Q: What surface does this minibinder cover on RHTO0S22e01728g1_1, from Rhodotorula toruloides?

Target: MSSRLRRLPRTVAHLDLSQHRSMKEDITAALKTYPWLVKVSLWSGLEWSTVLRSLGRILPSLEHLELAVCETLSLSDILHILEGPNKIRQLRRLTLRVCHLYDYGPLQPPEHFIPIAELAEREKVELEGLWAILAGIAKQERNDRLEAEREKEQEKRREISRAAAASPPEW

Starting binder: GPLPLPQANEKILYEIFALLAGTDEDSSVRVTDRDTGDTYEVTKERDDDADTVTYTLTRSDGTTSSVTVPADEDPDDVADKVAAL

Structure prediction before any mutation:
């Protein structure tokens, strides 16, 4: 009885489950029946690293993934969906809405996510959400610091050259 | 006179109910139809004092329809009622 008319039409490409707190296996089963999905929003948790690593296989058309609340994300969990054998191949946008980054538990500083931002840029994946904003700021601050050190070193070299040119040889 | 309000696709509502029936928690599911751009959001809310569950459909134009059922009603009957929203 419950199986009749049980499939989303293929015209449905976006599924928002960010307000649906199911066991990870329930979510995996549902997603396997909709391989044409282009955008998915999930309520993520600690047990979801295996779900994230399988998304590339079960959702081959996925272009936009939103993780609405992430309790703990490792760099490794995110790298697995951006590169390597479990990459989500069509991914164009990754939205990370993580409230535990600085409010409720072990915080990861924004610099921790700079490698994710650099990898996403290389793989042409747009990062969105609070961590993406903070990682972008931290990356820009790092780049500004490196430029200032280069400029400081160049000015030091120019001063040495000017001093040498202005002082005739002692003899 | 004004045109009738858009009606939700029955197939979409059956499947949203199937997802909502997979949990006893208050929750919602939203889908977007790629061809039309329309959204369908169904919210499930329990009232433990009344022993009822209310399913509310919100359409892309902001209009709503709802149905309230006893918490122990046959899920197949509930599915038909939700799909009729």
């Amino acid at each position: 009885m419950s199986s009749r008319l049980r499939r989303l039409p293929r015209t449905v490409a976006h599924l928002d489950l960010s307000q649906h707190r199911s066991m990870k296996e329930d979510i995996t089963a549902a997603l396997k029946t909709y391989p044409w999905l282009v955008k998915v929003s999930l309520w993520s948790g600690l047990e979801w690293s295996t779900v994230l690593r399988s998304l590339g296989r079960i959702l081959p058309s996925l272009e936009h993934l939103e993780l609405a609340v992430c309790e703990t994300l490792s760099l490794s969990d995110i790298l697995h969906i951006l590169e390597g054998p479990n990459k989500i191949r069509q991914l164009r946008r990754l939205t990370l809405r993580v409230c535990h980054l600085y409010d409720y538990g072990p915080l990861q500083p924004p610099e921790h996510f700079i490698p994710i931002a650099e990898l996403a840029e290389r793989e042409k994946v747009e990062l969105e959400g609070l961590w993406a904003i903070l990682a972008g700021i931290a990356k820009q601050e790092r780049n500004d610091r490196l430029e200032a050190e280069r400029e400081k070193e160049q000015e030091k070299r120019r001063e040495i050259s000017r001093a040498a040119a202005a002082s005739p040889p002692e003899w | 006179g004004p045109l009738p309000l858009p009606q939700a696709n029955e197939k979409i509502l059956y499947e949203i109910f199937a997802l909502l029936a997979g949990t006893d928690e208050d929750s919602s599911v939203r889908v977007t139809d790629r061809d039309t751009g329309d959204t369908y959001e169904v919210t499930k809310e329990r009232d433990d004092d009344a022993d009822t569950v209310t399913y509310t459909l919100t359409r892309s134009d902001g209009t709503t329809s709802s149905v309230t059922v006893p918490a122990d009603e046959d899920p197949d009957d509930v599915a038909d009622k939700v799909a009729a929203l």

A: It covers the target's A13 to D16 strand and neighbouring loops. The binder's first strand pairs with that strand, while its first helix lies against the loops. All structures and binding effects described here are computed predictions rather than measurements.

Q: The first round makes the binder substitutions V31->L and T32->V. What happens?

A: In the first strand, V31 touches target V12, and T32 pairs with target A13 and H14. The combination is predicted to diminish binding and is dropped. No reliable pose emerges, leaving the cause unclear.

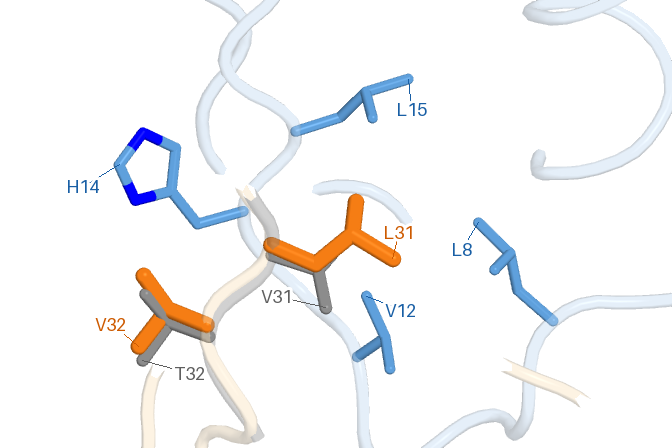
V31->L and T32->V near target V12 and H14, with old side chains gray, new ones orange and target residues blue. Each close-up shows one of several predicted models, with close polar atoms joined by dashes; the text goes by what most predictions agree on, which may be fewer bonds.

Q: What about V29->L with V31->I?

A: V29, on the same strand, rests against target L17 and H20, and V31 against V12. This is predicted to diminish binding greatly, so the start remains the working design. Placement is uncertain, but larger side chains may crowd the paired strands.

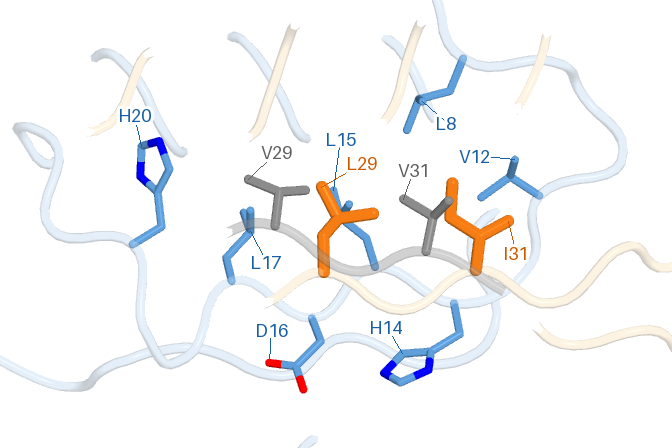
V29->L and V31->I beside target V12, L17 and H20.

Q: And G22->Q with P75->D?

A: G22, ending the first helix, grazes target D26; P75, in the second helix, has no stable contact. The pair is predicted to boost binding, and both are kept. Q22 meets target M23 and hydrogen-bonds to the backbones of K24 and E25. D75 makes no lasting contact, so glutamine is the likelier contributor, though its effect is not isolated.

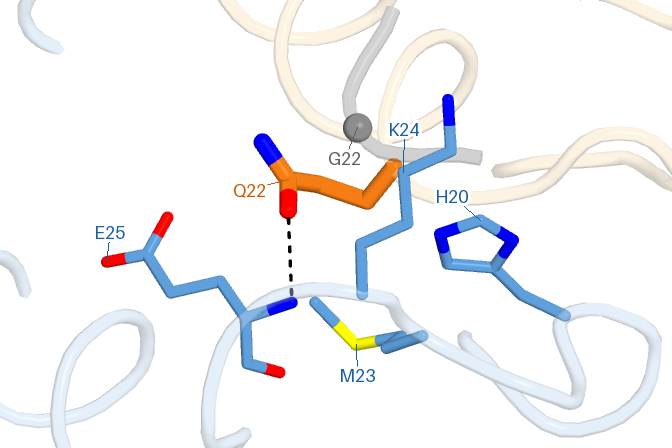
G22->Q beside target M23, K24 and E25.

Q: How do A8->I and V29->M fare?

A: A8, in the first helix, brushes target P9, while V29 touches target L17 and H20. They are predicted to diminish binding sharply and are discarded. There is no dependable pose, though methionine may be too long for valine's space.

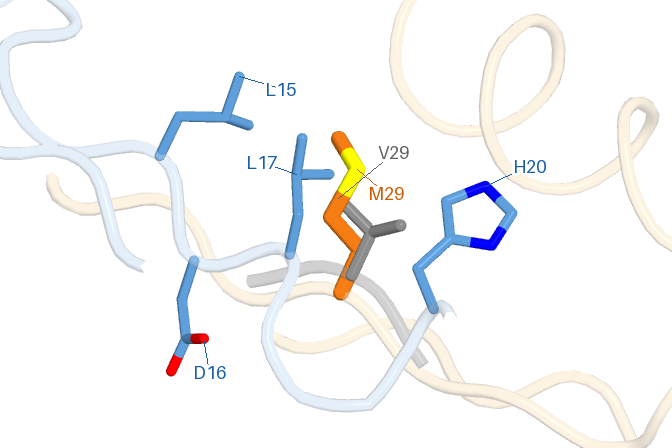
V29->M near target L17 and H20.

Q: What follows from Q22->Y and D26->L?

A: Q22 engages target M23 through E25, and the binder's loop residue D26 skims target Q19. This round is predicted to diminish binding greatly and is rejected. The pose is unresolved; a bulky ring may be a poor substitute for glutamine's flexible amide.

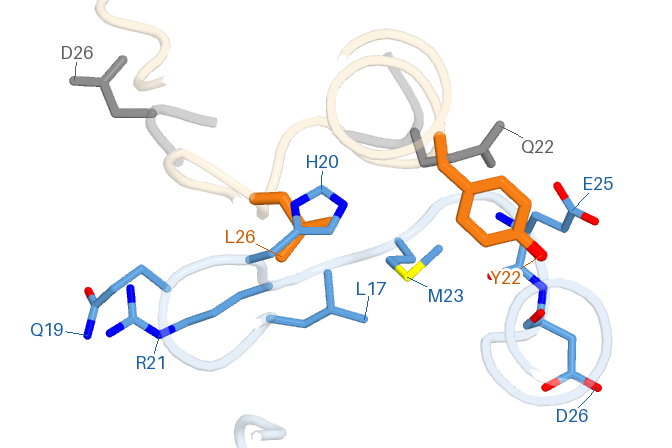
Q22->Y and D26->L overlaid on the earlier pose, near target Q19, M23 and E25.

Q: And Q22->K with S27->D?

A: Q22 holds that same target stretch, and strand residue S27 lightly touches target Q19 and H20. These are predicted to diminish binding steeply, so neither stays. No clear pose results, but lysine cannot accept side-chain hydrogen bonds as glutamine can, which may matter.

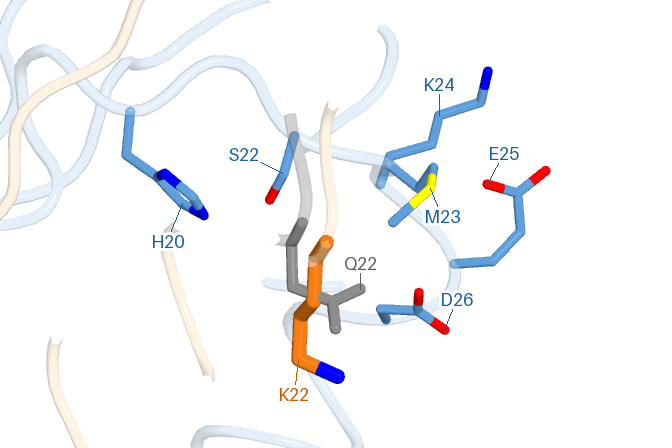
Q22->K near target M23, K24 and E25.

Q: What do V29->F and D80->E do?

A: V29 sits against target L17 and H20; D80, in the second helix, has no persistent contact. The pair is predicted to diminish binding greatly and is dropped. The binder cannot be placed confidently, but leucine, methionine and phenylalanine now all suggest limited room at binder position 29.

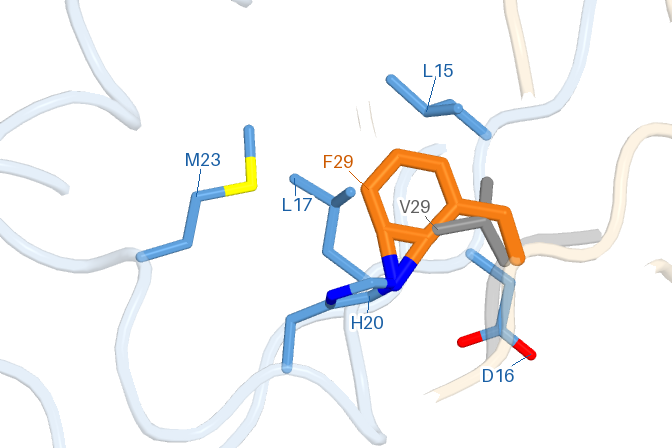
V29->F beside target L17, H20 and M23.

Q: How about S27->F with T32->V?

A: S27 grazes target Q19 and H20; T32 pairs with the target strand and leans on its H14. They are predicted to diminish binding severely, yield no trustworthy pose, and are discarded. Both rounds containing T32->V lose, hinting that threonine's hydroxyl matters, although each includes another substitution.

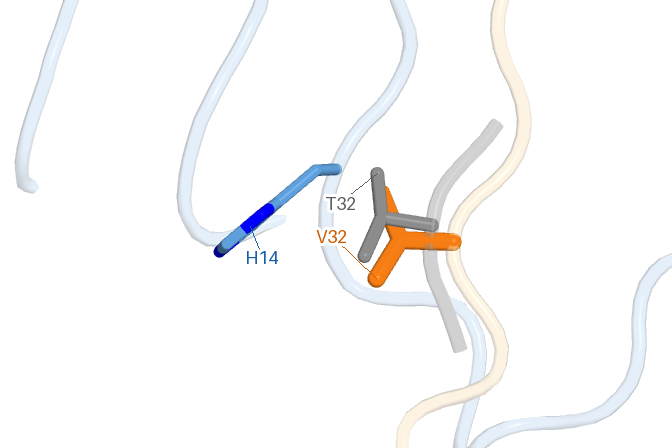
T32->V overlaid on the earlier pose, beside target H14.

Q: What comes of E15->V and Q22->P?

A: E15, in the first helix, touches target R6 through L8 and hydrogen-bonds to Y34 and the R7 backbone. Q22 engages target M23 through E25. The combination is predicted to diminish binding and is not kept. V15 touches target L8 and Y34 without those hydrogen bonds, and P22 disengages. New contacts with target L5 and R21 apparently fail to compensate.

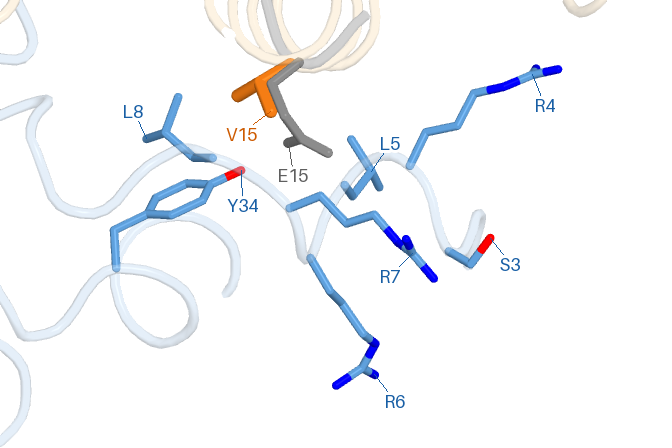
E15->V near target R7, L8 and Y34.

Q: And E15->M with R30->E?

A: E15 hydrogen-bonds to target R7 and Y34, while strand residue R30 forms a salt bridge with target D16. This is predicted to diminish binding greatly and is rejected. M15 lies against target V12, L15 and Y34 without hydrogen bonding. E30 retains its backbone pairing but brings negative charge beside target D16, probably replacing attraction with repulsion.

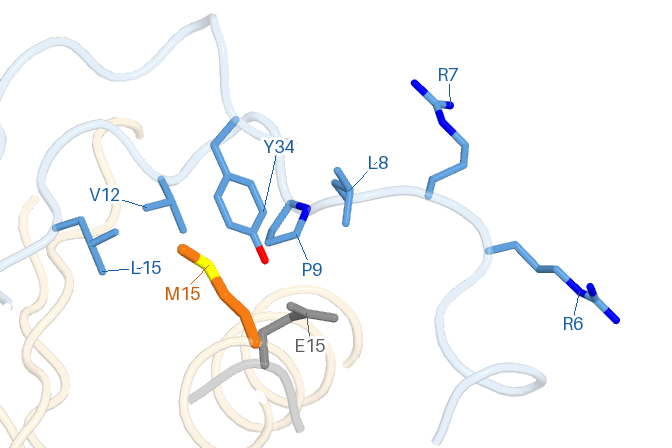
E15->M near target V12, L15 and Y34.

Q: What happens with L19->R and E25->K?

A: L19, in the first helix, hydrogen-bonds through its backbone to target H20; binder loop residue E25 bonds to target S22. The pair is predicted to diminish binding and is dropped. R19 keeps its bond and reaches target A30, but K25 only brushes target R21, and binder T23 leaves H20. Added positive charge may also suit this basic target loop poorly.

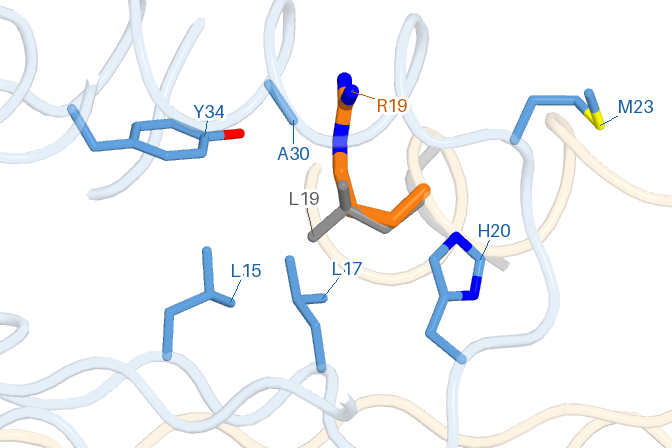
L19->R near target H20 and A30.

Q: How do K11->A and V31->L compare?

A: K11, in the first helix, skims target R7, and V31 touches target V12. They are predicted to boost binding, and both join the working design. L31 now also reaches target L15, A11 grazes target R7 and L8, and binder T23 hydrogen-bonds to target S22. Fuller hydrophobic packing and less positive charge near R7 could both help. This casts further suspicion on T32->V in the first round, although the background differs.

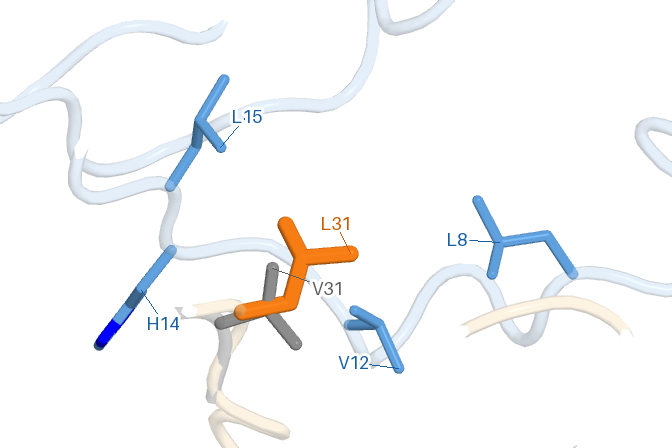
V31->L beside target L8, V12 and L15.

Q: What about Q22->V and S28->H?

A: Q22 contacts target M23 through E25, and strand residue S28 pairs with the target's Q19 backbone. The substitutions are predicted to diminish binding sharply and are discarded. No reliable pose explains why, but every replacement of Q22 removes its amide and accompanies a loss.

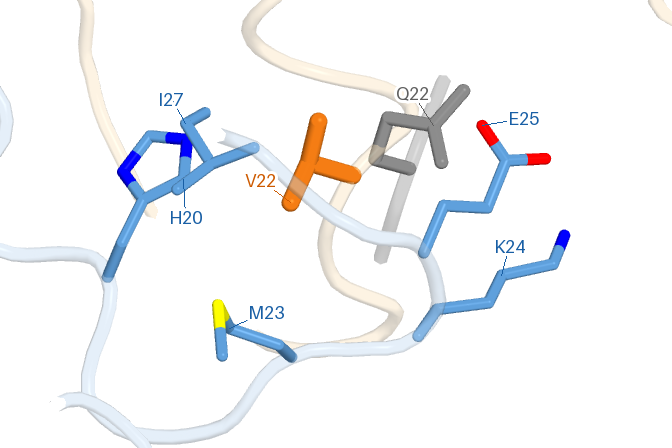
Q22->V near target M23, K24 and E25.

Q: And L20->R with V29->Q?

A: L20, in the first helix, just reaches target H20, while V29 rests on target L17 and H20. This round is predicted to diminish binding greatly, and neither is retained. The arrangement is uncertain; glutamine, longer and polar, may fit valine's snug site badly.

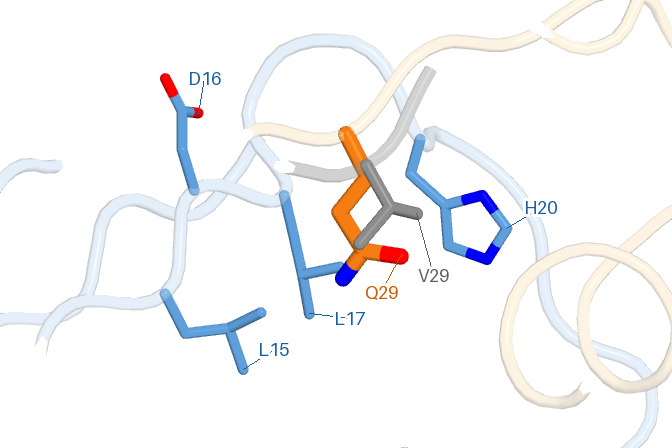
V29->Q overlaid on the earlier pose, near target L17 and H20.

Q: What results from T23->K and L31->E?

A: Loop residue T23 touches target H20 and bonds to S22; L31 contacts target V12 and L15. The pair is predicted to diminish binding heavily and is dropped. No convincing pose appears, but burying a carboxylate among hydrophobic residues is probably costly.

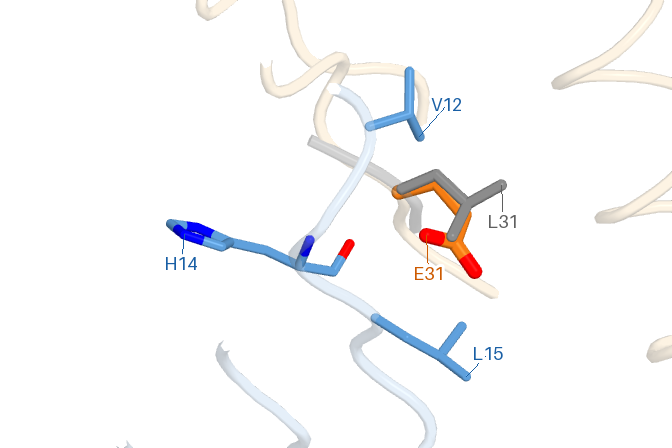
L31->E overlaid on the earlier pose, beside target V12 and L15.

Q: How about D24->S and S28->T?

A: Loop residue D24 forms a salt bridge with target K24, and S28 pairs with target Q19. Together the substitutions are predicted to boost binding and are kept. S24 has no stable contact, T28 preserves the backbone pairing, and binder Q22 shifts from target M23 through E25 to H20 and S22. Threonine's preference for strands may help, but the contacts do not clearly explain the gain.

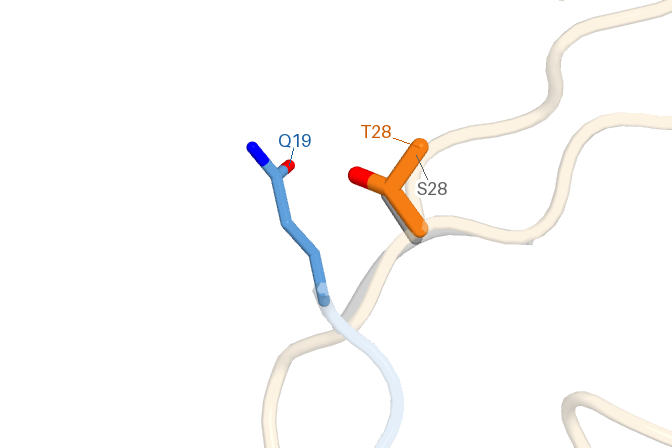
S28->T beside target Q19.

Q: Which design is best overall?

A: The one carrying K11->A, G22->Q, D24->S, S28->T, V31->L and P75->D. Together these are predicted to boost binding greatly over the start, with a confidently modelled interface.

Its sequence: GPLPLPQANEAILYEIFALLAQTSEDSTVRLTDRDTGDTYEVTKERDDDADTVTYTLTRSDGTTSSVTVPADEDDDDVADKVAAL

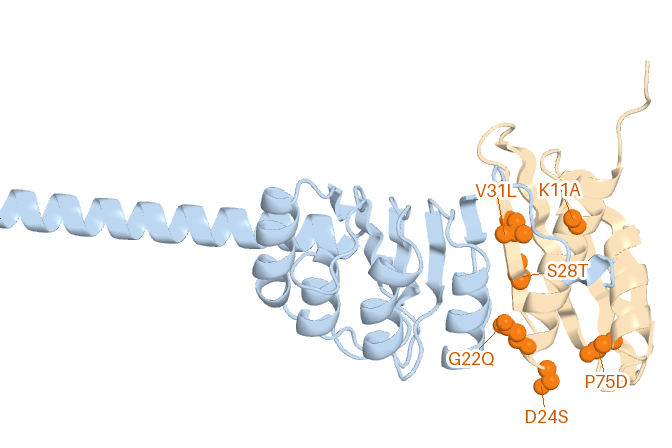
The whole final complex, with the target pale blue, the binder pale orange and side chains that differ from the start as orange spheres.

Q: What does this target want from a binder?

A: The predictions favor backbone pairing of binder T28, R30, T32 and R34 along the target from Q19 to T11. On that strand, they favor compact V29 against target L17 and H20, positive R30 opposite target D16, hydrophobic L31 against target L8, V12 and L15, and small, polar T32 beside target H14.

From the first helix, they favor hydrogen-bonding side chains: E15 for target Y34, and Q22 for target H20, S22 and the D26 backbone. Binder I12 adds hydrophobic contact with target L8 and V12, while binder Y14 and D76 meet target R4, the latter through a salt bridge.

The predictions argue against enlarging binder position 29, placing negative charge at 30 or 31, or removing the glutamate at 15, the amide at 22 or the hydroxyl at 32. Because the substitutions come in pairs, each single-position preference remains an inference.